A binder for this site on a type II toxin-antitoxin system RelE/ParE family toxin from Atopobiaceae faced a mixed chemical problem. Aromatic and aliphatic side chains lay among charged residues and exposed backbone, so covering the nonpolar surface risked stripping water from polar groups that would then need new partners.

The target sequence was: MACEVVVTDEAKEDLDAAVLYLTESLGVPAAAGDLLDAFDGFVAKVEAFPLMYPTARESRLARLGYRKAALEGYLALYRVKGEKVYVAHVFHQSQDYARLV

The starting design, a 63-residue minibinder with three helices, was: MSEIEKEADALIKYYGKRSPKKNLKKLLESREEILKQYEENSIDPEEKKLAQEIFRQLEEKLQ

Here is the predicted structure of the unmutated complex.
Amino acid sequence: MACEVVVTDEAKEDLDAAVLYLTESLGVPAAAGDLLDAFDGFVAKVEAFPLMYPTARESRLARLGYRKAALEGYLALYRVKGEKVYVAHVFHQSQDYARLV
Amino acid sequence: MSEIEKEADALIKYYGKRSPKKNLKKLLESREEILKQYEENSIDPEEKKLAQEIFRQLEEKLQ
């Protein structure tokens, strides 16, 4: 029985916003495609082995149980609860994401 | 057997048996990329050592 990956509504909205920014503001739709491919690959990997990405280095995120996966200039924050993986956020690596969680 | 080897073995028995072999092979293909993230994003060098041992044992099991 593989782990169930739950992508929260907030994480979906984050991903949509990142794609929109890359395509509309920066005019780089290839990068948006790369991000979506990286996200799909990330989901498959944590579904297979949830603990494979490092615990977030930011102390506040670490205390909340977050792990951090790098995704083509972005990152996904997720937590593991039993046999479920909750993908909670997608941020650009330059954001002050530890404050926003 | 070392503590890291025992921990990796236990995690693989828990997660690895449940995962399709094709997904575990995809994970192995990402070994270098994932370990680089430990260099960039982890404050605990023991996490990287554990990840390295998990990859070593997975590779051995999937040959």

All structures and binding effects were computed, and experiments might show otherwise. A script chose the swaps, and each candidate was built from and compared with the baseline, the best design up to that point.

## Candidate 1: Q37A

Q37A was predicted to bind far more weakly. The glutamine, in helix 2, had rested against target Y53, P54 and A70 and hydrogen-bonded to the A70 backbone. Alanine lacks that reach and polarity, although no reliable pose emerged to show what remained.

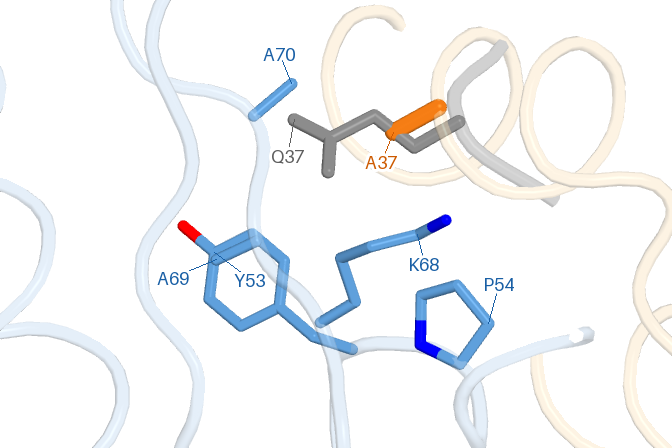
Q37A is overlaid on the earlier pose, with the old side chain gray, the new one orange and target residues, including Y53, P54 and A70, blue. Dashes in these pictures mark polar contacts in a single prediction; a bond that most other predictions lack is treated as absent in the text.

## Candidate 2: L11I

With L11I in helix 1, the design was predicted to bind more weakly. Leucine had touched target F49 and L51, whereas isoleucine reached only F49. Branching nearer the backbone probably suited this nonpolar patch less well.

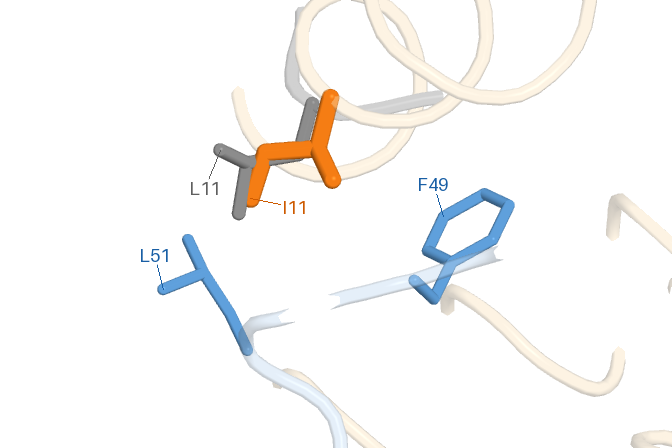
L11I is shown with target F49 and L51.

## Candidate 3: I43A

The loop swap I43A was predicted to bind more tightly and entered the baseline. Both side chains lay against target R57, so the contacts did not explain the gain. Less nonpolar bulk may have been preferable beside a charged residue.

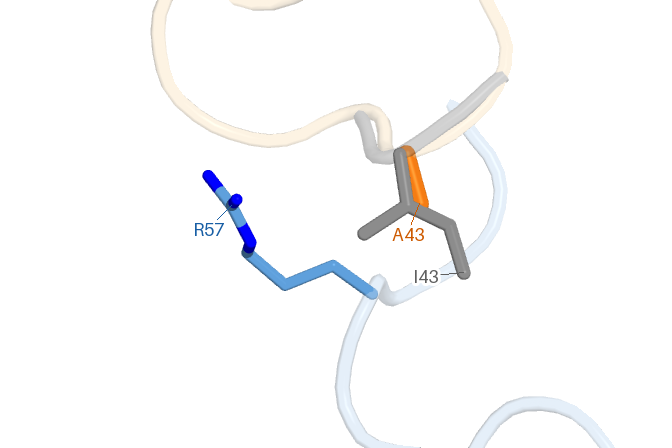
I43A is shown beside target R57.

## Candidate 4: Y15F

Far weaker binding was predicted for Y15F, in helix 1. Phenylalanine kept tyrosine's contacts with target C3, F49, P50 and L51. The missing hydroxyl therefore seemed important, though these contacts did not reveal why.

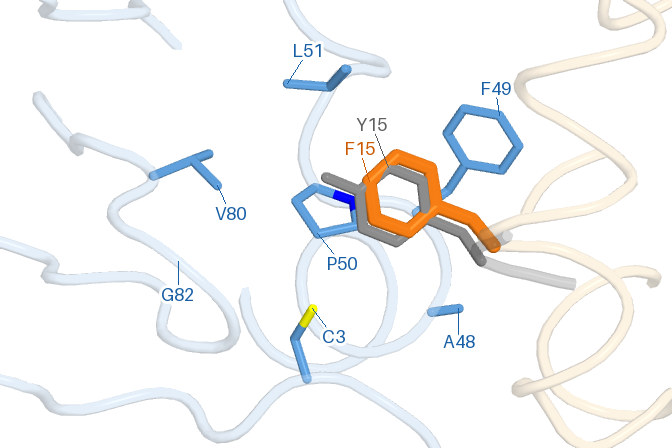
Y15F appears among target C3, F49, P50 and L51.

## Candidate 5: L11Y

L11Y was predicted to bind much more weakly. Tyrosine still touched target F49 and L51 and added a hydrogen bond to the L51 backbone, but binder Y15 lost its contact with L51. The larger ring may have crowded its neighbour.

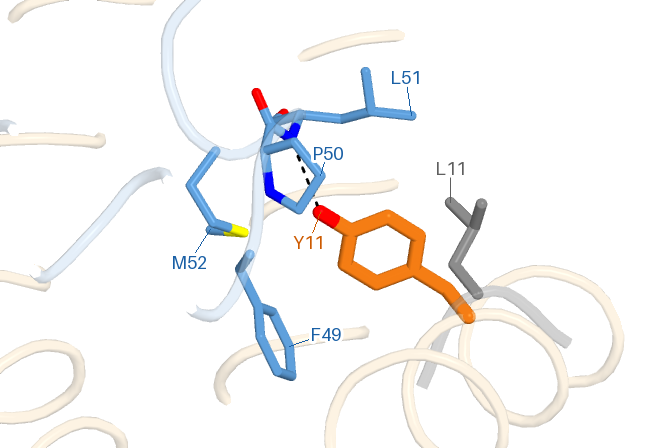
L11Y is drawn with target F49, P50, L51 and M52.

## Candidate 6: K26D and A51Y

Together, K26D in helix 2 and A51Y in helix 3 greatly weakened predicted binding. Neither position had steadily engaged the target. Aspartate now met target F49 and tyrosine hydrogen-bonded to the target L51 backbone, while binder Y15 lost packing against target C3 and L51. Neither swap could be blamed alone.

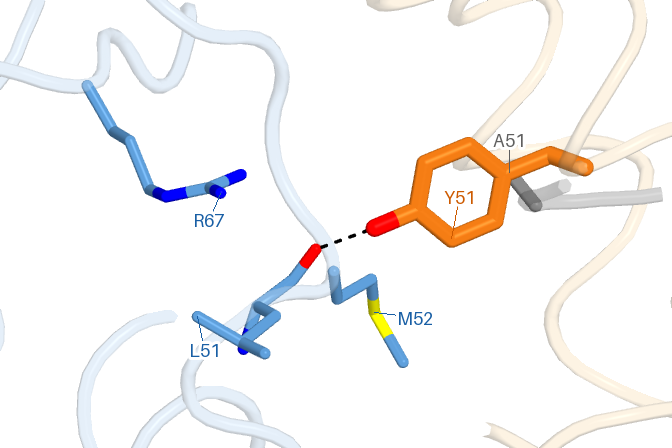
A51Y is shown near target L51, M52 and R67.

## Candidate 7: I34E

The candidate carrying I34E in helix 2 was predicted to bind far more weakly. Isoleucine had covered target M52 and Y53. Glutamate gained a salt bridge to target K45 and a hydrogen bond to Y53 but left M52, suggesting that polar bonds could not repay the lost hydrophobic packing.

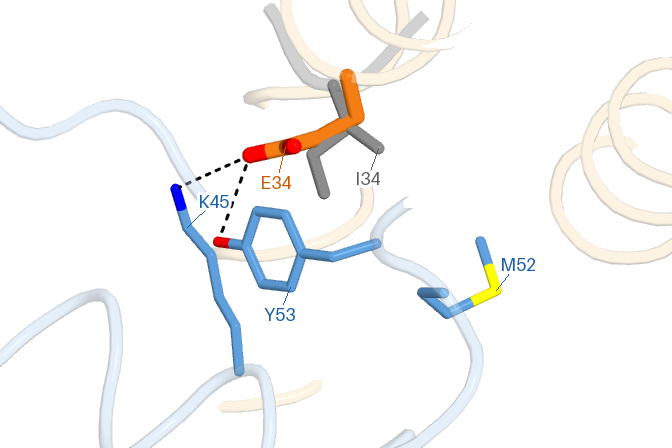
I34E appears with target K45, M52 and Y53.

## Candidate 8: Y15P

Predicted binding fell sharply with Y15P. The binder adopted a different pose, with proline against target V7 and V43 instead of tyrosine's patch around F49. Proline lacks both an aromatic ring and a backbone amide hydrogen, so packing and helix 1 may both have suffered.

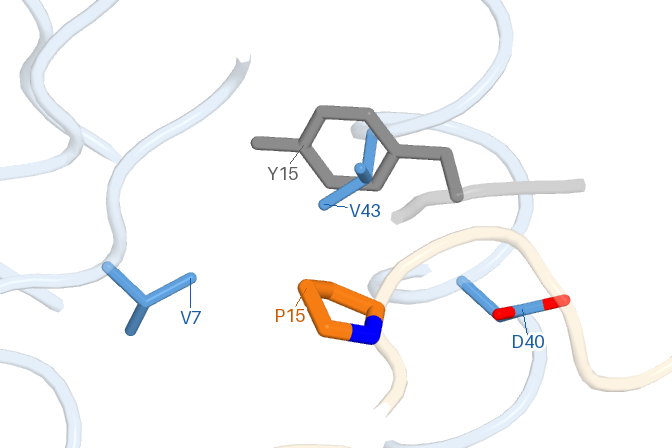
Y15P is shown near target V7, D40 and V43, with the old binder overlaid on the new pose.

## Candidate 9: S19Q

S19Q, in the loop after helix 1, was predicted to bind more weakly. Glutamine stayed against target A48 but lost serine's hydrogen bond to its backbone, and binder R18 lost a backbone bond to target A2. The longer side chain may have fitted poorly.

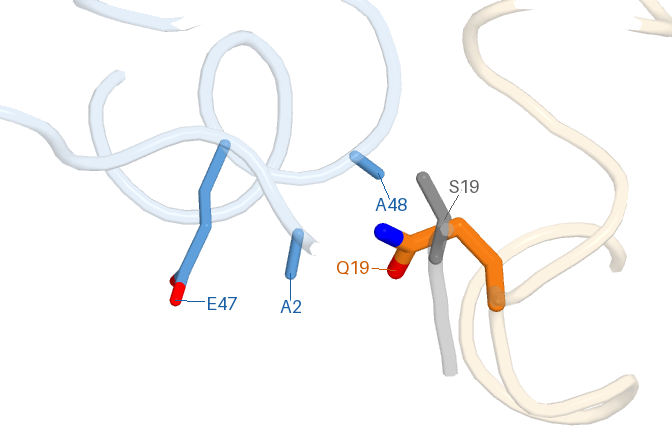
S19Q is drawn with target A2, E47 and A48.

## Candidate 10: N23V and K26V

Pairing N23V with K26V gave a design predicted to bind far more weakly. Position 23 went from grazing target A48 to grazing A44, and position 26 still had no lasting contact. Two valines, which favor helices poorly, may have unsettled helix 2, but their effects were not separated.

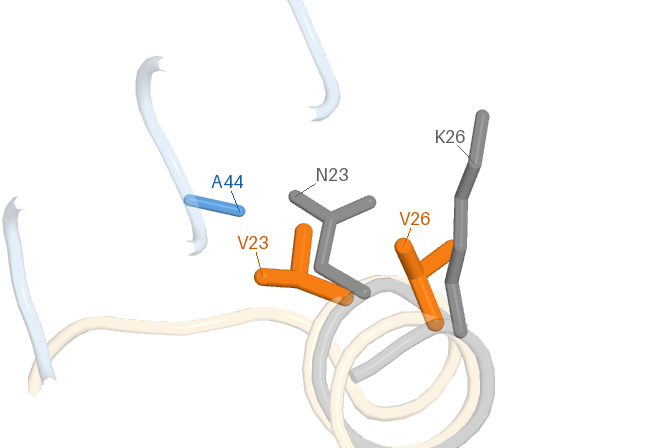
N23V and K26V are shown with target A44, the old binder overlaid on the new pose.

## Candidate 11: S19A

Tighter binding was predicted for S19A, which joined the baseline. Alanine kept the contact with target A48 without serine's hydrogen bond, while binder N23 gained packing on target A44 and a hydrogen bond to E47. Since glutamine had also lost serine's bond, small size seemed to matter more than polarity.

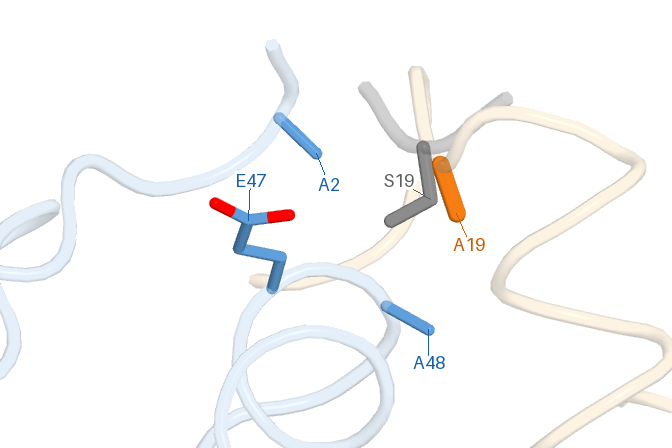
S19A appears beside target A2, E47 and A48.

## Candidate 12: I12V

I12V left predicted binding essentially unchanged and was not kept. Valine sat against target F49, which isoleucine had only brushed in the baseline. This helix 1 position apparently tolerated either branched side chain.

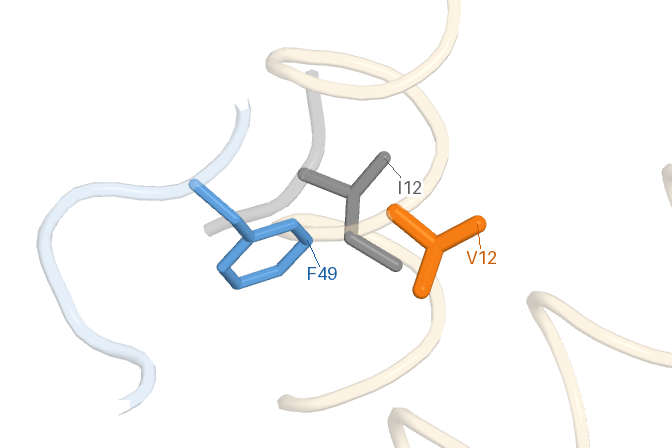
I12V is shown with target F49.

## Candidate 13: K26L and K48V

With K26L and K48V, the design was predicted to bind more tightly and became the baseline. Leucine lay against target G41 and K45, as lysine by then did, perhaps keeping the packing while relieving repulsion from K45. Binder position 48, in helix 3, made no steady contact before or after. The gain could be credited only to the pair.

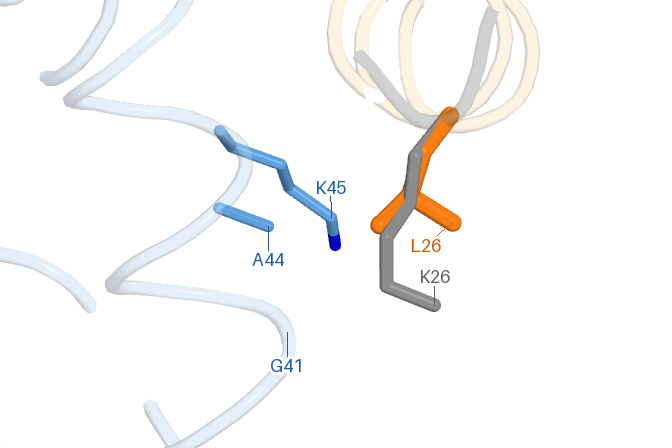
K26L is drawn with target G41, A44 and K45.

## Candidate 14: D9I

D9I, in helix 1, was predicted to bind much more weakly. Neither residue held a target contact, but nearby binder L11 lost touch with target F49. The effect was presumably indirect, perhaps through the seating of the helix.

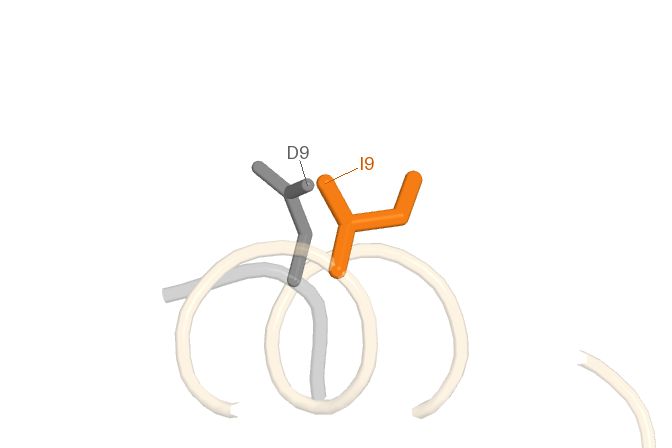
D9I is shown with no target residue close enough to draw.

## Candidate 15: L27I and K61F

The combination of L27I and K61F was predicted to bind about as tightly as the baseline, which stood. In helix 2, isoleucine retained leucine's contacts with target K45 and M52 but not A48. Position 61, in helix 3, formed no lasting contact either way.

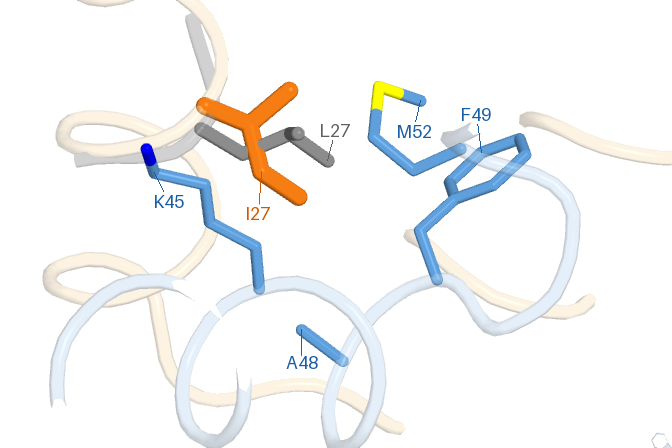
L27I appears among target K45, A48, F49 and M52.

## Candidate 16: K61F

K61F alone made no appreciable difference to predicted binding and was set aside. Neither side chain engaged the target steadily. Read with the preceding candidate, this suggested that L27I was also roughly neutral.

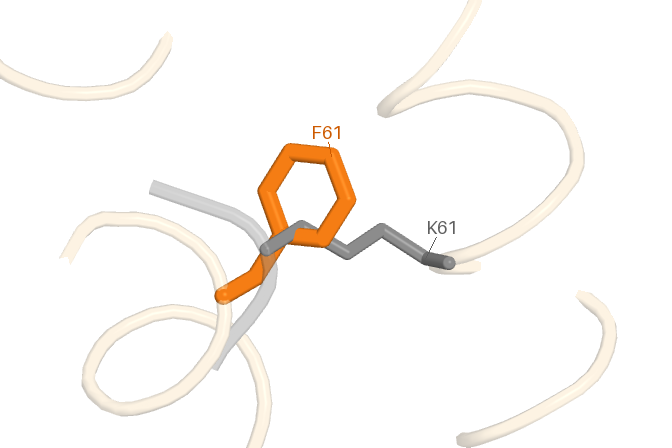
K61F is shown with no target residue within drawing range.

## Candidate 17: E53A

Much weaker binding was predicted for E53A, in helix 3. Neither residue had a steady target partner, and contacts elsewhere were both gained and lost, leaving the result unexplained. Glutamate may have supported the binder's own fold.

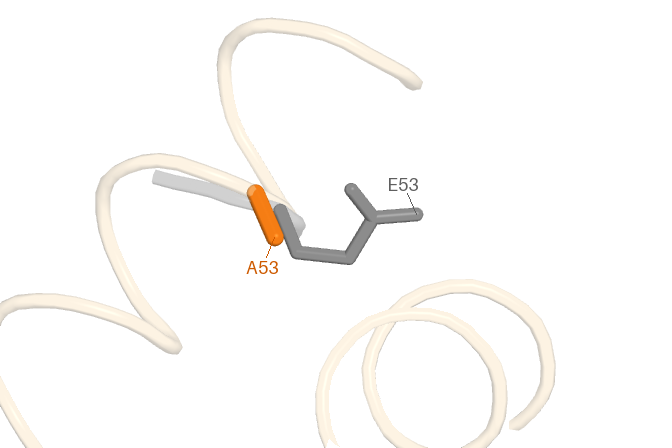
E53A is shown with no target residue near enough to include.

## Candidate 18: R18M

The loop swap R18M was predicted to bind about as well as the baseline and was not adopted. Arginine had touched target M1 and A2, and methionine kept only M1. The positive charge thus appeared dispensable.

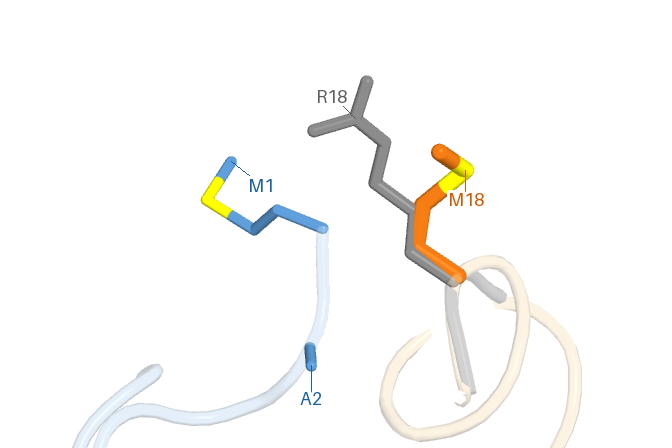
R18M is drawn with target M1 and A2.

## What the predictions favored

The best design was candidate 13, which carried S19A, K26L, I43A and K48V and was predicted to bind far more tightly than the starting design.

Its sequence was: MSEIEKEADALIKYYGKRAPKKNLKLLLESREEILKQYEENSADPEEVKLAQEIFRQLEEKLQ

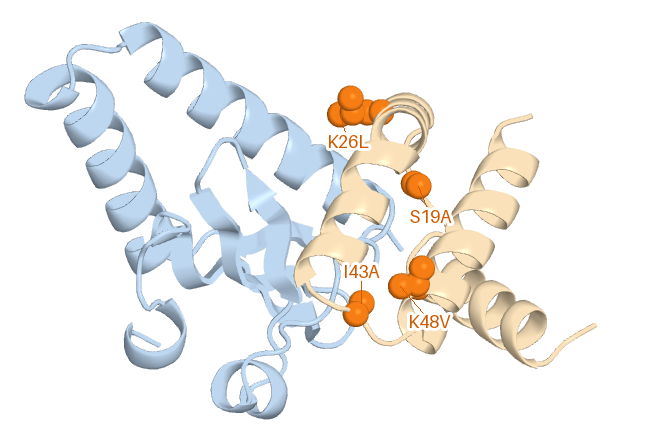
The final complex is shown with the target pale blue, the binder pale orange and the changed side chains as orange spheres.

The modelled interface centred on the target stretch from F49 to P54, covered by binder L11, I12, Y15, L27, I34, Y38, I54, F55 and L58. Among the residues tried, the predictions favored leucine at 11, tyrosine with its hydroxyl at 15, hydrophobic isoleucine at 34 and glutamine at 37. Around this core, binder N23, Q37, Y38, N41 and E47 hydrogen-bonded to target backbone, while binder E33 and D44 paired with target K45 and R57, respectively.

At the rim, the predictions favored small alanines at binder loop positions 19 and 43, and leucine at 26 together with valine at 48. They disfavored charge at 34, proline at 15, a long side chain at 19, and the nonpolar replacements of binder D9 and E53, even though those two lacked steady target contacts. New hydrogen bonds or salt bridges did not improve predicted binding in candidates 5, 6 and 7, each of which gave up some core packing.